User: Methionine is the signature residue of this site, recurring across a helix and the neighboring strands of the nascent polypeptide-associated complex protein from Methanothermobacter marburgensis. The binder is an antibody Fv, numbered sequentially along each chain.

Target: MIPGMGMNPKQLKQMQRAMKQMGMDMKDLRGVEEVVIKLKKKEIIIKNPRVNVMDFMGQKTYQVTGKARECDLEAEVKIPDDDIELVMNQTGVSREEATRALQETGGDLAEAIMRLS

Starting binder: VH: QVQLQQSGPRLVRPSQTLSLTCAISGDSISNPNYAWSWIRQSPSRGLEWLGRTYFFIPWRNDYAVSVKSRITVNPDTSRNQFTLQLNSVTPEDTALYYCARADGEGPLPIFGPLTYWGQGTLVTVSS VL: QSALTQPASVSGSPGQSITISCTGTSSLVDGMIFLNWYQQHPDKAPKVLLYEVSKRASGVSSRFSGSKSGNTASLTISGLQAEDQADYHCSSPAEGLRVVFGGGTKLTVL

What holds them together?

Expert: Target Met22 lies against heavy Phe111 and light Phe34 and Pro93, and makes backbone hydrogen bonds with light Gly96 and Leu97. Heavy Phe56 and Arg60 meet the target's own Phe56. Every structure and effect here comes from a computed prediction of the interface, with nothing measured. Each round is compared with the parent sequence, the best design so far.

User: Does heavy Tyr54Val reduce affinity for the target?

Expert: No, it raises predicted affinity and enters the parent sequence. In CDR-H2, the tyrosine only grazes target Phe56, and valine has no lasting contact. Heavy Pro32 now reaches target Gln63 and Thr65, and heavy Phe56 moves from target Phe56 to Gln63, while hydrogen bonds from heavy Arg60 and light Leu97 disappear. Removing the ring may let the heavy loops settle along that strand.

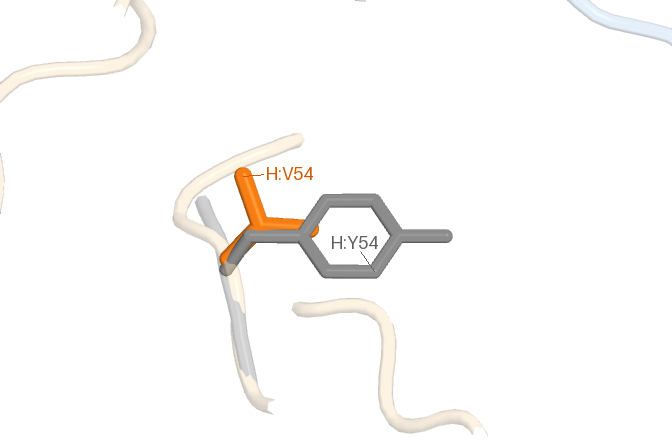
Heavy Tyr54Val, with the old binder laid onto the new pose, shows the old side chain in gray and the new in orange, with no target residue near enough to draw in blue. Only one of the repeated predictions is pictured each time, with dashes for its possible hydrogen bonds; the text follows the consensus of the predictions, so the two can differ.

User: Does heavy Pro32Ser make the binder stickier?

Expert: Yes, it is predicted to be stickier, and the swap is kept. This CDR-H1 residue retains its backbone hydrogen bond to target Gln63 and trades contact with Thr65 for a hydrogen bond to the Val64 backbone. A small hydroxyl probably suits the strand's exposed backbone.

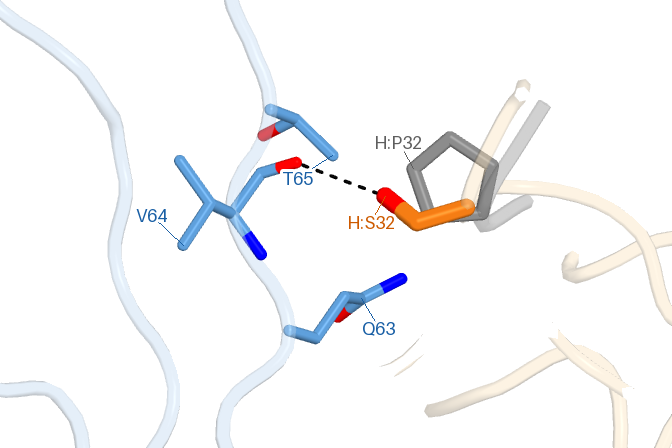
Heavy Pro32Ser is shown with target Gln63, Val64 and Thr65.

User: Consider heavy Gly104Ser with light Gly96Lys. Do they raise, lower or preserve binding?

Expert: They roughly preserve predicted binding, so the parent sequence stands. Heavy Ser104 just brushes target Ile2. Light Lys96 keeps glycine's bond to target Met22, which needs only backbone atoms. Heavy Phe56 gains target Thr61, but heavy Ile57 leaves target Val64, and light Asp30 loses a salt bridge to target Arg17.

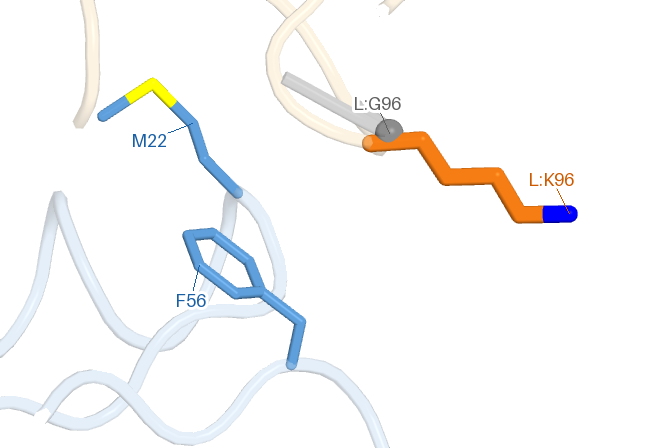
Light Gly96Lys is shown with target Met22 and Phe56.

User: Is heavy Ser32Tyr with light Asp30Tyr and Pro93Phe worth pursuing?

Expert: No, it is predicted to bind far worse. In the parent sequence, heavy Ser32 bonds to the target strand, light Asp30 meets target Arg17, Ala18 and Gln21, and light Pro93 rests on target Met22. The variant cannot be placed reliably. Three new rings may crowd the interface, but no single swap can be blamed.

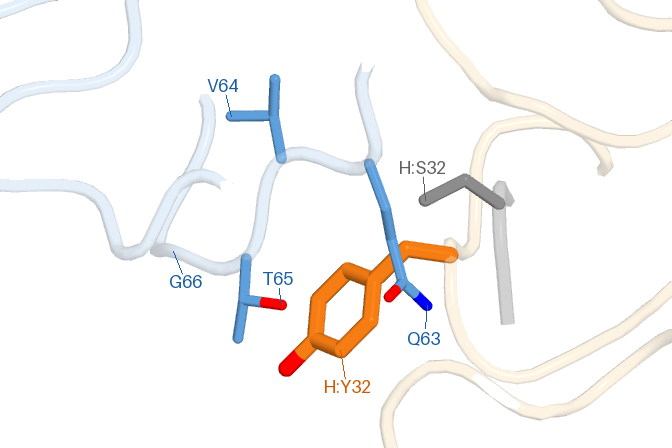
Heavy Ser32Tyr is shown with target Gln63 through Gly66.

User: What does heavy Phe111Tyr with light Asp30Gln and Ile33Tyr do to affinity?

Expert: It raises predicted affinity slightly, and all three swaps carry forward. Heavy Tyr111 in CDR-H3 keeps target Met19 and Met22 but lets go of Met24. In CDR-L1, light Gln30 gives up the salt bridge, keeps target Ala18 and Gln21, and adds Met22. Light Tyr33 stays on target Ala18 and exchanges Met15 for contact and a hydrogen bond with Gln14. Some packing is lost elsewhere, and this round cannot apportion the credit.

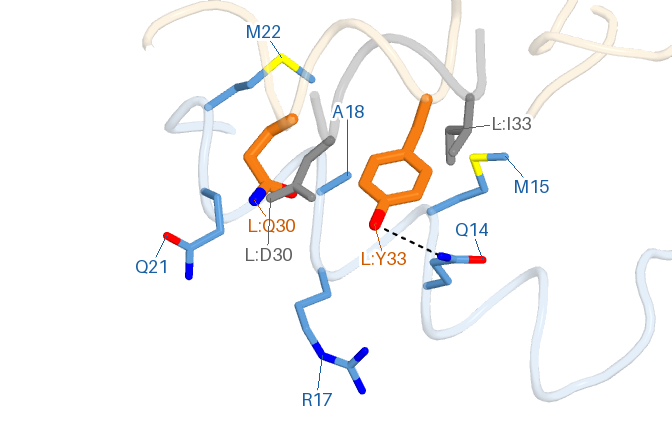
Light Asp30Gln and Ile33Tyr are shown with target Gln14, Met15, Arg17, Ala18, Gln21 and Met22.

User: Do light Tyr33Ile and Glu95Ala reduce affinity?

Expert: No, they raise computed affinity, and both join the parent sequence. The restored isoleucine loses target Gln14 and only skims Ala18. Light position 95, in CDR-L3, has no stable target contact as either residue. The contacts do not explain this gain, and neither swap is tested alone.

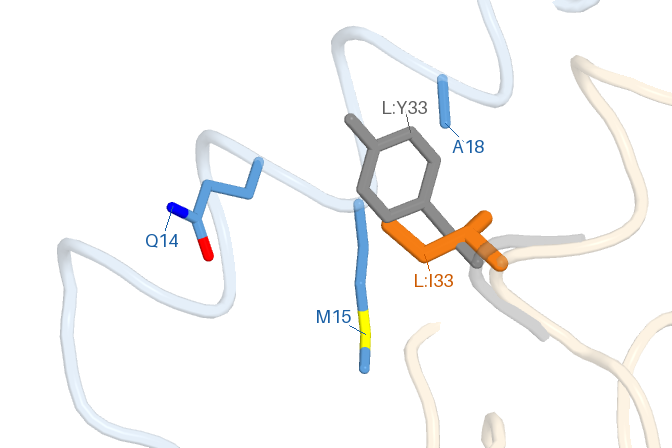
Light Tyr33Ile is shown with target Gln14, Met15 and Ala18.

User: Does heavy Tyr111Phe make the binder stickier?

Expert: No, it is modelled as less sticky, so tyrosine stays. Both rings lie on target Met19 and Met22. Without the hydroxyl, however, heavy Pro107 shifts from target Met19 to Met26 and Asn52, and heavy Leu108 loses target Met24 and Met54. Tyrosine may help position CDR-H3 over the methionines.

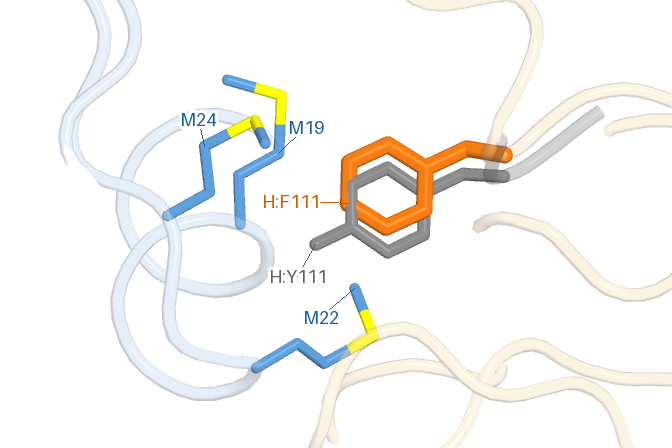
Heavy Tyr111Phe is shown with target Met19, Met22 and Met24.

User: Consider heavy Phe56Tyr. Does it raise, lower or preserve binding?

Expert: It lowers predicted binding and is dropped. Either ring contacts target Met54 and Gln63. New contacts form elsewhere with target Ile37 and Met1, but heavy Leu108 comes off target Met24. The added hydroxyl may be awkward beside nonpolar Met54, nudging the loops out of place.

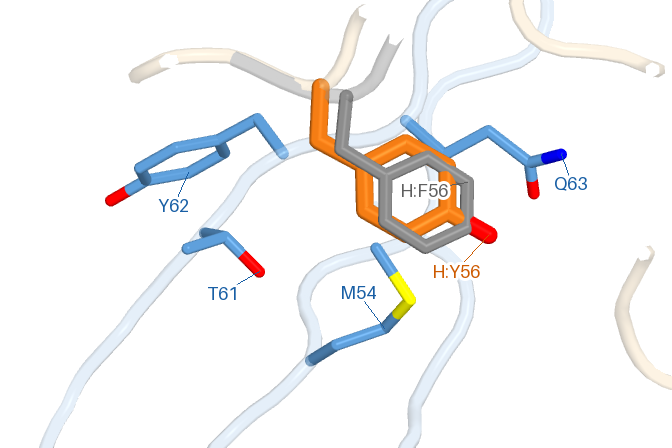
Heavy Phe56Tyr is shown with target Met54, Thr61, Tyr62 and Gln63.

User: Is heavy Ile110Phe with light Phe34Leu worth pursuing?

Expert: No, it is expected to bind far worse. Heavy Phe110 settles against target Met24, which isoleucine only brushes. But where light Phe34 spans target Met15, Met19 and Met22, leucine reaches just Met15. Heavy Leu108 and Tyr111 also lose methionine contacts. Poorer coverage of this greasy patch is a plausible cause, though either swap could be responsible.

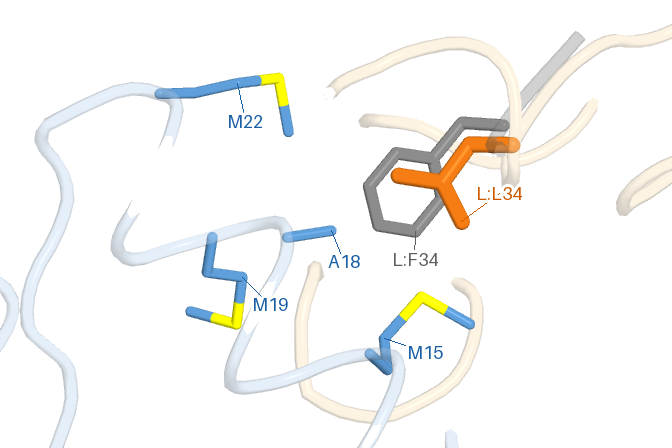
Light Phe34Leu is shown with target Met15, Ala18, Met19 and Met22.

User: What do heavy Tyr34Ser and Phe56Tyr with light Leu35Val do to affinity?

Expert: They lower predicted affinity, and none is kept. Heavy position 34 and light position 35 have no consistent target contact before or after, and heavy Tyr56 still meets target Met54 and Gln63. Heavy Leu108 loses target Met24, Met26 and Met54. This resembles heavy Phe56Tyr alone, although the other swaps might also alter support for the loops.

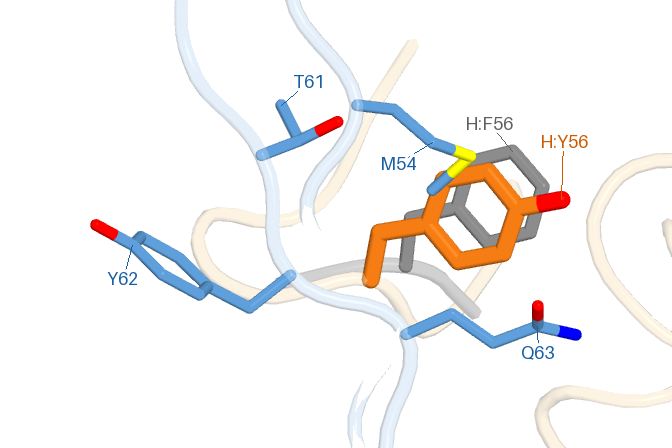
Heavy Phe56Tyr is shown beside target Met54 and Thr61 through Gln63.

User: Does heavy Ser32Asp reduce affinity?

Expert: Yes, it sharply reduces predicted affinity, so serine stays. Serine bonds to target Gln63 and Val64, whereas the variant has no trustworthy pose. Aspartate is larger and charged, and its side chain normally cannot donate a hydrogen bond, so it may fit poorly against the strand's backbone.

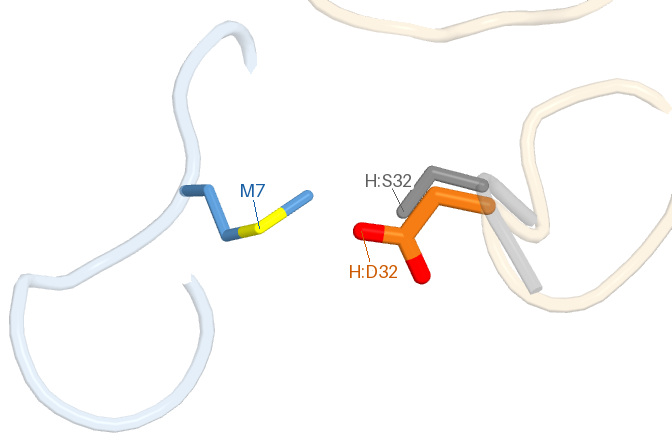
Heavy Ser32Asp is shown with target Met7, the old binder laid onto the new pose.

User: Does heavy Ser32Thr with light Gln30Asp and Leu97Gly make the binder stickier?

Expert: No, it is predicted to be far less sticky. The swaps alter heavy Ser32 at the target strand, light Gln30 at target Gln21, and light Leu97 at target Met24 and Phe56. The new arrangement is too uncertain to read. Threonine keeps a hydroxyl but adds a branch, and its effect cannot be separated from the others.

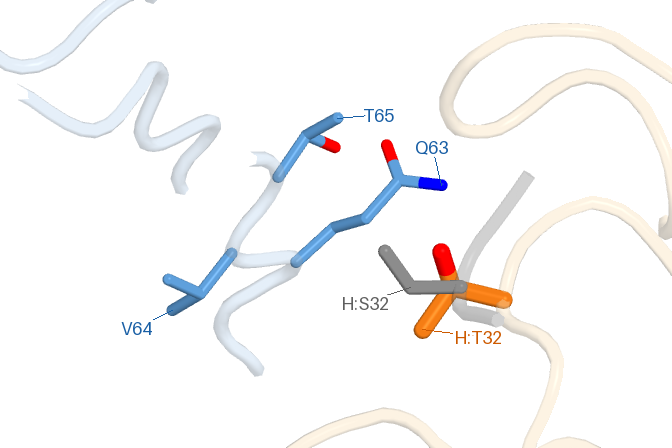
Heavy Ser32Thr is shown with target Gln63, Val64 and Thr65.

User: Is the variant with heavy Ser32Gln, Pro58Thr and Leu108Trp worth pursuing?

Expert: No, its computed binding is far worse. Besides the strand-binding serine, it replaces heavy Pro58, which rests on target Thr61, and heavy Leu108, which nestles among target Met24, Met26 and Met54. No reliable pose emerges. Extra bulk or a changed loop shape could be responsible.

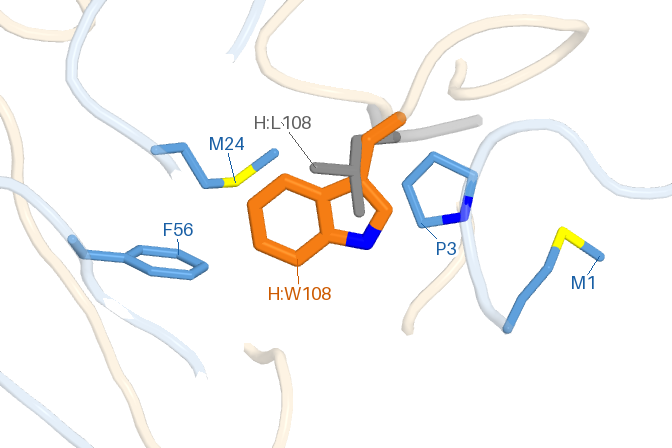
Heavy Leu108Trp is shown with target Met1, Pro3, Met24 and Phe56, the old binder laid onto the new pose.

User: What does light Leu97Gly alone do to affinity?

Expert: It lowers predicted affinity, so leucine stays. From CDR-L3, leucine covers target Met24 and Phe56, while glycine scarcely reaches the latter. Heavy Leu108 also loses target Met24, and new contacts near the target's N-terminus apparently do not compensate. Leucine probably supplies useful hydrophobic packing.

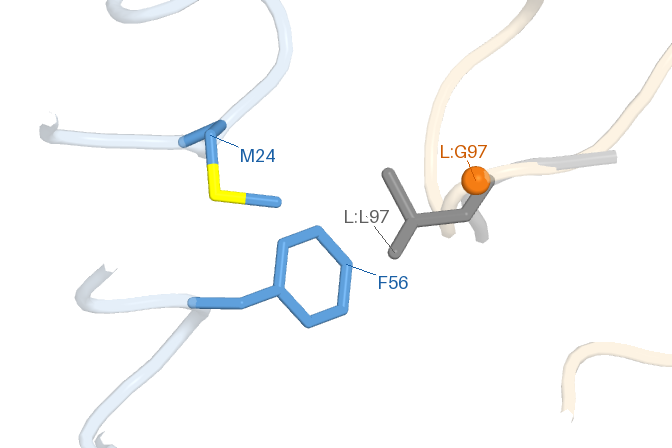
Light Leu97Gly is shown with target Met24 and Phe56.

User: Which design is best overall?

Expert: It is the one carrying heavy Pro32Ser, Tyr54Val and Phe111Tyr with light Asp30Gln and Glu95Ala. It is predicted to bind far better than the start, with moderate confidence in the interface.

Its sequence: VH: QVQLQQSGPRLVRPSQTLSLTCAISGDSISNSNYAWSWIRQSPSRGLEWLGRTVFFIPWRNDYAVSVKSRITVNPDTSRNQFTLQLNSVTPEDTALYYCARADGEGPLPIYGPLTYWGQGTLVTVSS VL: QSALTQPASVSGSPGQSITISCTGTSSLVQGMIFLNWYQQHPDKAPKVLLYEVSKRASGVSSRFSGSKSGNTASLTISGLQAEDQADYHCSSPAAGLRVVFGGGTKLTVL

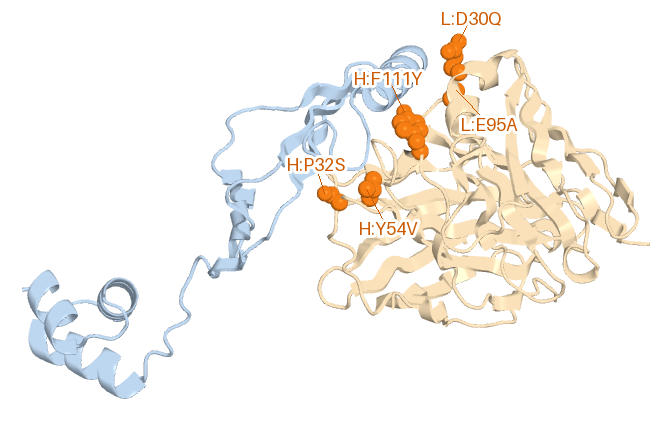
The final complex shows the target in pale blue and the binder in pale orange, with side chains that differ from the start as orange spheres.

User: What does this target want from a binder?

Expert: The predictions favor hydrophobic cover for its flexible methionines. Aromatic light Phe34 and heavy Tyr111, with heavy Pro107, cover target Met15, Met19 and Met22 on the helix. Leucines suit the strands, with heavy Leu108 on target Met24, Met26 and Met54, and light Leu97 on target Met24 and Phe56.

They also favor a close fit along target Tyr62 to Val64, with hydrogen bonds from small, neutral heavy Ser32 and the backbone of heavy Ile57. In the heavy chain, valine is preferred to tyrosine at 54, phenylalanine to tyrosine at 56, and tyrosine to phenylalanine at 111.

Single swaps argue against aspartate at heavy 32 and glycine at light 97. Other residues larger than serine at heavy 32, and leucine at light 34, are suspect only from combined swaps. Changes that pull heavy Leu108 off the target's methionines repeatedly accompany weaker predicted binding, even when new contacts appear elsewhere.